# An antibody Fv against a tetratrico peptide repeat protein

The target is a tetratrico peptide repeat group 5 domain-containing protein from Methylobacteriaceae.

Target sequence: MTHLQEALRIFEDLLVAEQPANAGEADAAIWAYLTPFEGLGSQAEALGQMERAVAELDAGSAFMPILLNTLERHRARLSEPSA

Starting Fv, numbered sequentially along each chain: VH: EVQLVQSGAEVKKPGESLKISCKGSGYSVTGSYIGWVRQMPGKGLEWMGIIYQGNSATRYSPSFQGQVTISADKSITTAYLQWSSLKASDTAMYYCARWGPNSPERFLHWGQGTLVTVSS VL: DIVMTQTPLSSPVTLGQPASISCRSSQSLGRSGGIPFLYWLQQRPGQPPRLLIYEASNRASGVPDRFSGSGAGTDFTLKISRVEAEDVGVYYCMQDYSTPTTFGGGTKVEIK

Modelled complex:
């Protein structure tokens, strides 16, 4: 299973099918998804793919707002000049 | 201004049912969660579970799974905590607290508490 | 479950003097360099809990600057630079990193 295939599996199992019920679990899931992508540019592109996929999901999915807030936090982090 | 107003104190006997409420105002149910926290007399805080007010999805602490029911009515911005059969050990203060998606300030807004006393 | 251990259990303090409360978690509350999912609550006598500090070091809205939080990983500290009479109460740390959310046992701050 390639890194991309594993990242998509994590997305499907942890973020879409049974979304995290707290901020820490959401953050950990997004980090697990991003980790196979090396460098800030590649992670920003991967985050964009997740954001687009999430935008196509049913807004009634359980705990979607926690996921969305956490995605926004990661987008802001990847947009910072340097830390 | 966000406010959470809980239903009044309850005095019950073992075996009776009870449903207490947490009515919110000043925010949208979209993206809002209500958590329930127990505080037994003279003790610390215990997380019981959480509900997304938008679709009533719930998650329970393992310690409370099967012991209580958390529910919501989004049309009146109200969350509920319910027992089918109270025990003396359910005597406690119960708080509701809210998270919104617009802030990392988790549990910024709290209800005033509902004291539940269960005695024969 | 993540166990949260607070010390001291009780902190009697002279008015105007500092207080320091420690919270230790059984596992890290975030990845290195990331968000620490650690929160501090104040509960004054007869009142509901109040959020003081979010994500280890950020003061919540309306919280005076005499309150400060620090720490990362598993070790966190809440400091009150000059204790005032209104600061009497019980202070709890709380983690929101892993379900179930858990609290420390509390630290009672009182005036001696």

All structures and effects on binding described here are computed, and none has been tested experimentally.

## The heavy-chain CDR-H1 and CDR-H2 surface

Under heavy-chain Tyr33Leu + Arg59Leu, the interface is predicted to become weaker than in the parent, the best design so far. Tyr33 lies against target Phe63, Pro65 and Ile66 and hydrogen-bonds to the backbone there, while Arg59 forms a salt bridge with target Glu18. Leucine can supply neither polar interaction, but the mutant cannot be placed reliably, and either substitution could be responsible.

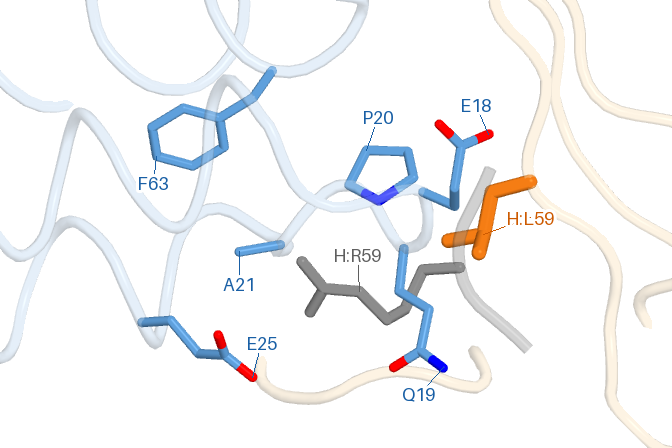
Heavy-chain Arg59Leu near target Glu18 and Phe63, with the old side chain gray, the new one orange and target residues blue. Only one of the repeated predictions is pictured each time, with dashes for its possible hydrogen bonds; only those that persist from model to model count as bonds in the text.

For heavy-chain Tyr52Asp + Arg59Lys, the computed strength of binding stays about the same. Position 52 trades contact with target Pro65 for packing against Ala62 and a hydrogen bond to its backbone. Lys59 gives up the salt bridge and rests on target Gln19 and Pro20. The Glu18 pairing therefore seems dispensable when other contacts rearrange. The parent is kept.

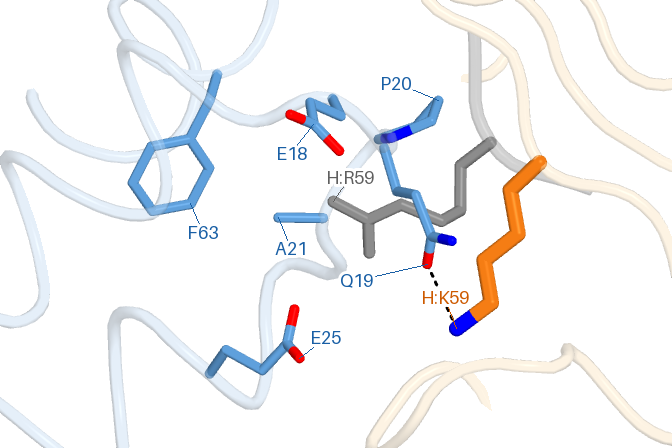
Heavy-chain Arg59Lys beside target Glu18, Gln19 and Pro20.

## Around target Asn22 and Gly24

Heavy-chain Gly31Lys + light-chain Asp96Met is predicted to be a weaker binder than the parent. Gly31 only grazes target Pro65, whereas Asp96, in CDR-L3, sits against target Asn22 and shares a backbone hydrogen bond with Gly24. The new contacts are uncertain, and this mutant cannot separate the two effects.

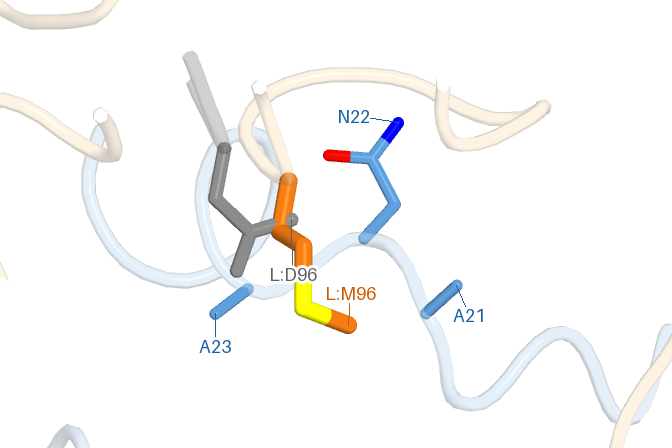
Light-chain Asp96Met with target Ala21, Asn22 and Ala23.

Where light-chain Asp96Asn is made alone, predicted affinity slips. Asparagine has nearly the shape of aspartate and could in principle keep both the packing and the backbone bond, so those contacts do not explain the loss. The negative charge may matter, although there is no dependable model of the mutant complex to show how.

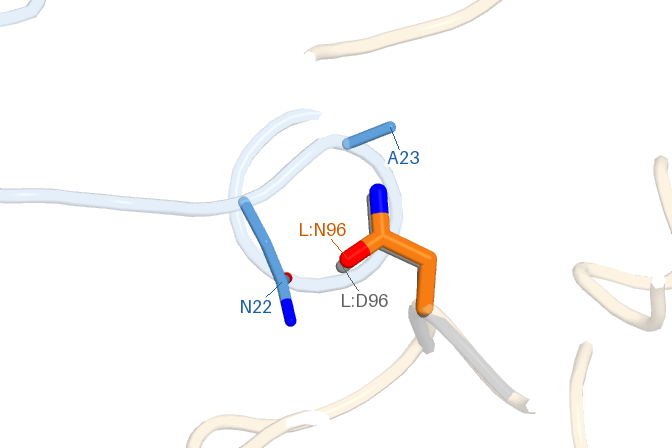
Light-chain Asp96Asn next to target Asn22 and Ala23.

With light-chain Asp96Tyr, modeled binding comes out weaker than for the parent. A bulky ring replaces the short acid beside target Asn22, and the binding geometry is unresolved. Methionine, asparagine and tyrosine differ widely in shape but all lack the carboxylate, which suggests that this group is what the position needs.

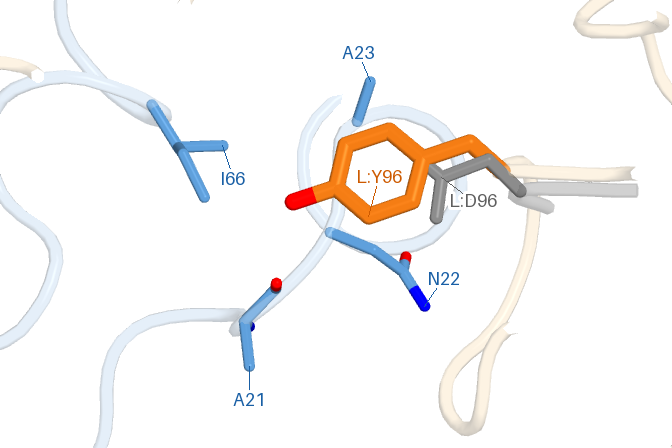
Light-chain Asp96Tyr laid onto the parent's pose, near target Asn22, Ala23 and Ile66.

## CDR-L1 and target Asp27

The complex bearing light-chain Phe37Tyr is expected to be about as tight as the parent's. Either ring covers target Ala23, Gly24 and Asp27, and tyrosine adds a hydrogen bond to Asp27. Such a bond may bring little because both partners must give up bonds to water to form it. Phe37 stays.

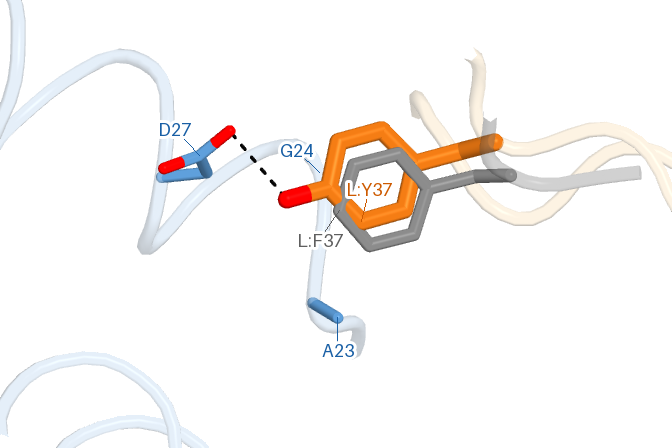
Light-chain Phe37Tyr with target Ala23, Gly24 and Asp27.

Under light-chain Ile35Val, the interface is predicted to weaken. Ile35 makes only glancing contact with target Asp27 and Arg73, and the mutant has no trustworthy placement, so the contacts offer little explanation. The missing methyl group might help support the loop.

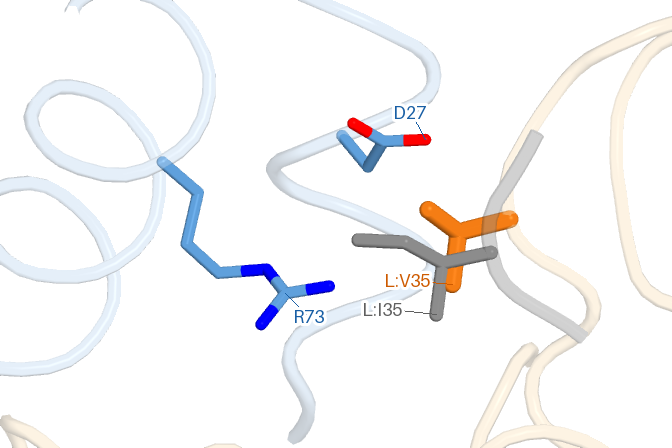
Light-chain Ile35Val near target Asp27 and Arg73.

## The target backbone from Gly60 to Ile66

For heavy-chain Asn55Leu, the computed strength of binding shrinks. The amide of Asn55, in CDR-H2, hydrogen-bonds to the backbone of target Gly60. Leucine is similar in size but has no polar group to offer. Losing that bond is a plausible cause, though the mutant's own contacts are uncertain.

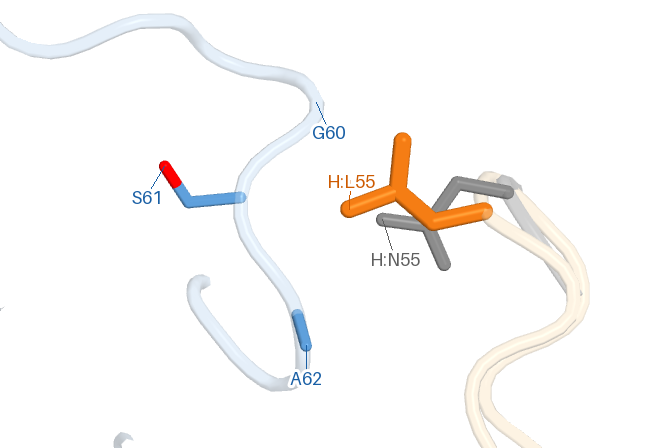
Heavy-chain Asn55Leu overlaid on the parent's pose, with target Gly60, Ser61 and Ala62.

Heavy-chain Tyr33Asn + Ser103Thr is modeled as a weaker binder than the parent. Ser103, in CDR-H3, hardly reaches target Asn69, while Tyr33 lies across target Phe63, Pro65 and Ile66. A small amide is unlikely to replace that ring's packing. However, no clear pose emerges, and the threonine may also contribute.

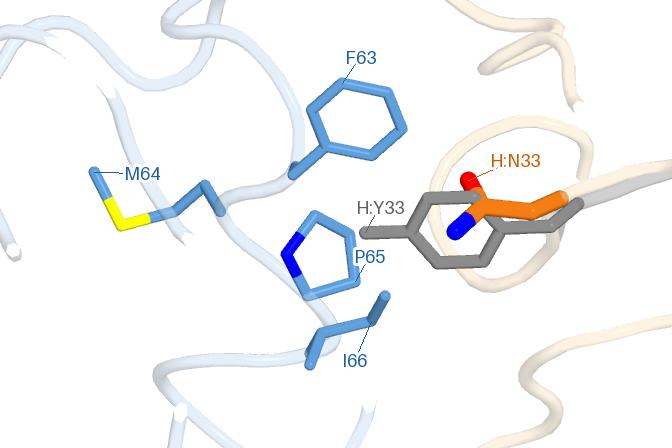
Heavy-chain Tyr33Asn laid onto the parent's pose, with target Phe63, Pro65 and Ile66.

## The light chain along the target helix from Ala23 to Trp31

Where light-chain Phe37Arg is made, predicted affinity drops. Arginine might seem a natural partner for target Asp27, but the mutant yields no reliable pose to support that pairing. Since tyrosine is tolerated, the patch at target Ala23, Gly24 and Asp27 appears to prefer a flat aromatic ring to a flexible, charged chain.

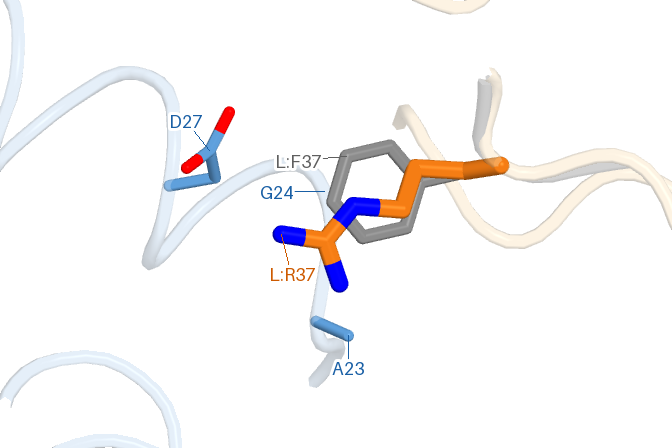
Light-chain Phe37Arg overlaid on the parent's pose, with target Ala23, Gly24 and Asp27.

With light-chain Arg31His + Tyr97Ala, predicted binding comes out far stronger, and this mutant becomes the parent. His31 rests against target Trp31, as arginine does. Ala97 loses tyrosine's packing on target Gly24 but keeps the backbone hydrogen bond to Glu25, and heavy-chain Pro104 loses contact with target Arg73. These contacts do not explain so large a gain. Histidine may suit the tryptophan better, or alanine may relieve crowding.

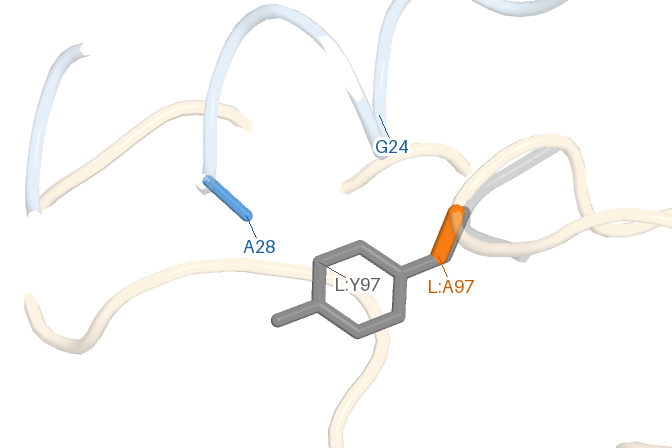
Light-chain Tyr97Ala beside target Gly24 and Ala28.

The complex bearing light-chain Phe37Pro + Thr99Ile is expected to be far looser than the new parent's. Proline removes the ring over target Gly24 and constrains the loop backbone. Isoleucine lacks the hydroxyl with which Thr99 bonds to target Asn22 and Glu25. Either loss could matter, and the mutant's arrangement on the target is unclear.

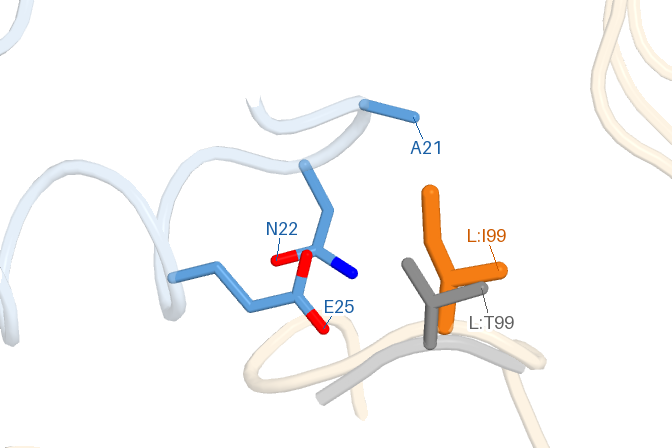
Light-chain Thr99Ile laid onto the parent's pose, near target Ala21, Asn22 and Glu25.

Under light-chain His31Arg + Phe37Tyr, the modeled interface becomes weaker. Arg31 still touches target Trp31, and Tyr37 again adds a hydrogen bond to target Asp27. Because Phe37Tyr alone is about neutral in the starting design, the return to arginine is the likelier cause. This hints that His31 contributes to the earlier gain, although the backgrounds differ.

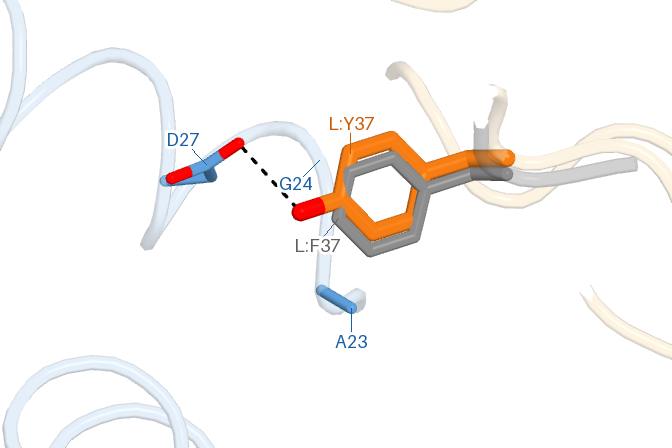
Light-chain Phe37Tyr beside target Ala23, Gly24 and Asp27.

## Aromatic contacts at target Ile66 and Gly24

For heavy-chain Tyr33Val + light-chain Phe37Gly, the computed strength of binding falls sharply. In this parent, Tyr33 meets target Phe63 and Ile66 and bonds to the Ala62 backbone, while Phe37 covers the helix at target Gly24. The mutant cannot be positioned with confidence. Removing a ring from each chain probably strips packing from both patches.

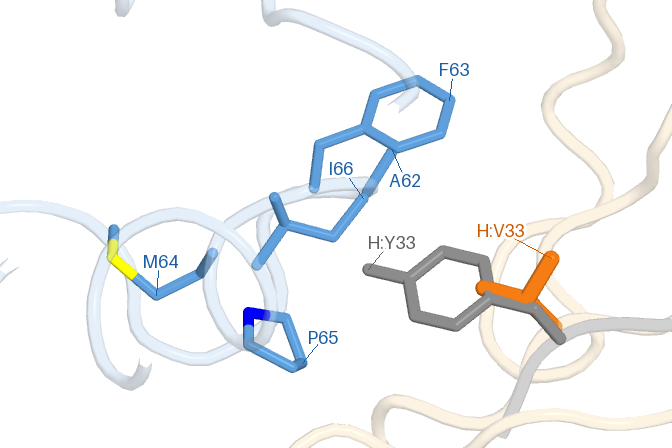
Heavy-chain Tyr33Val overlaid on the parent's pose, with target Ala62 through Ile66.

Heavy-chain Gly31Ser + Tyr33Trp is predicted to bind about as well as the parent and is not carried forward. Ser31 finds no lasting contact. Trp33 lacks tyrosine's hydrogen bond but lies against target Pro20, Pro65 and Ile66, while heavy-chain Tyr52 loses its contact with Pro65. Set beside the leucine, asparagine and valine mutants, this suggests that aromatic surface matters at position 33, though it is never varied alone.

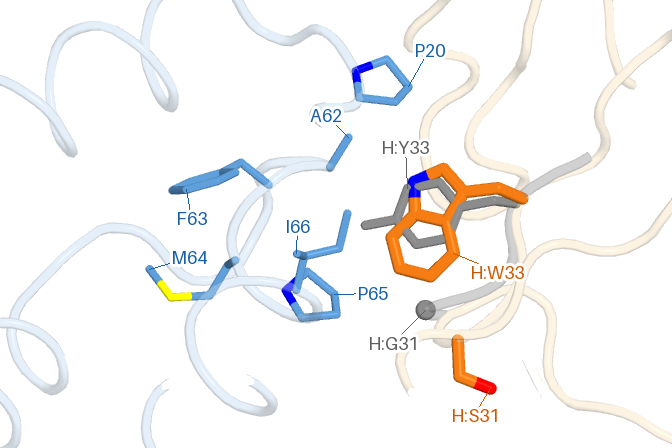
Heavy-chain Gly31Ser + Tyr33Trp with target Pro20, Phe63, Pro65 and Ile66.

## CDR-L1 around target Trp31

Where light-chain Gly34Phe is made, predicted affinity climbs, and the mutant becomes the parent. Glycine scarcely reaches target Trp31, whereas phenylalanine nestles against Trp31, Arg73, His74 and Arg77. Elsewhere, light-chain Thr99 exchanges its side-chain hydrogen bonds to target Asn22 and Glu25 for packing on Glu25. The gain probably comes from the ring covering surface that glycine leaves open.

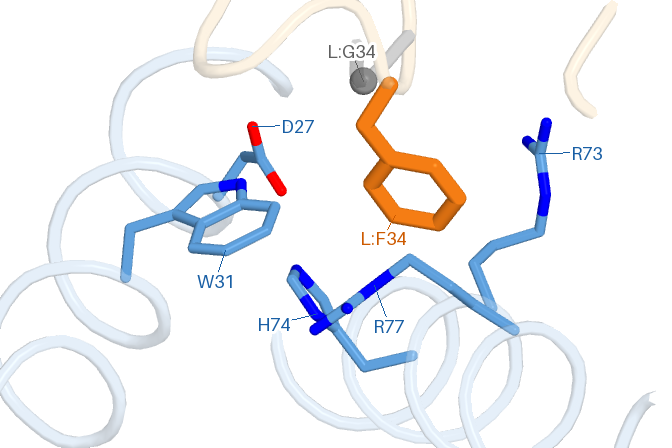
Light-chain Gly34Phe among target Trp31, Arg73, His74 and Arg77.

With heavy-chain Gly31Pro + light-chain His31Tyr, modeled binding comes out weaker than for the parent. The proline makes no steady target contact, and the tyrosine leans on target Trp31 as histidine does. Light-chain Thr99 regains a bond to target Asn22 and loses its packing on Glu25. These shifts give no clear explanation, and either a stiffer heavy-chain loop or a larger light-chain ring could be the cost.

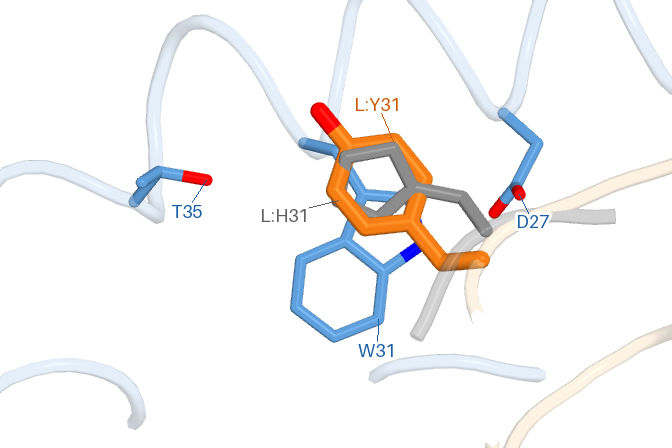
Light-chain His31Tyr near target Asp27, Trp31 and Thr35.

## The whole interface

The best design carries light-chain Arg31His + Gly34Phe + Tyr97Ala with an unchanged heavy chain. It is predicted to bind far better than the starting design, and its interface is modeled with moderate confidence.

Final sequence: VH: EVQLVQSGAEVKKPGESLKISCKGSGYSVTGSYIGWVRQMPGKGLEWMGIIYQGNSATRYSPSFQGQVTISADKSITTAYLQWSSLKASDTAMYYCARWGPNSPERFLHWGQGTLVTVSS VL: DIVMTQTPLSSPVTLGQPASISCRSSQSLGHSGFIPFLYWLQQRPGQPPRLLIYEASNRASGVPDRFSGSGAGTDFTLKISRVEAEDVGVYYCMQDASTPTTFGGGTKVEIK

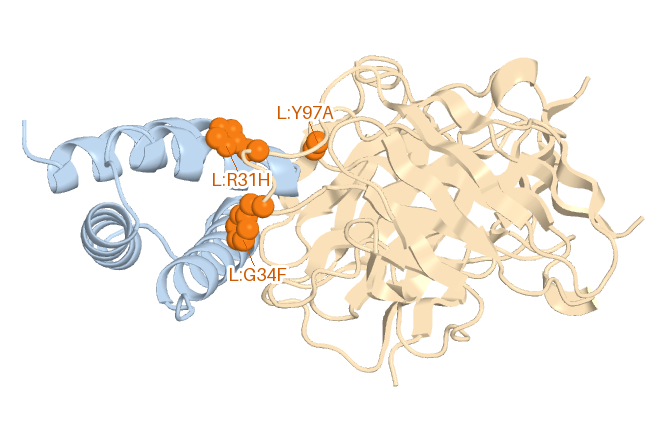
The final complex, with the target pale blue, the binder pale orange and the side chains that differ from the start as orange spheres.

On the light chain, the predictions favor phenylalanine at 34 against target Trp31, Arg73, His74 and Arg77, and phenylalanine or tyrosine at 37 over target Gly24. They favor histidine at 31 together with alanine at 97, and isoleucine over valine at 35. Position 96 prefers aspartate, which in the final model hydrogen-bonds to target Asn22 and the Ala23 backbone.

On the heavy chain, they favor a large aromatic at 33 near target Pro65, and asparagine at 55 for the target Gly60 backbone. Positions 52 and 59 tolerate at least one pair of polar replacements. The predictions argue against removing the rings at heavy-chain 33 and light-chain 37, replacing the light-chain 96 carboxylate, or making heavy-chain 55 nonpolar.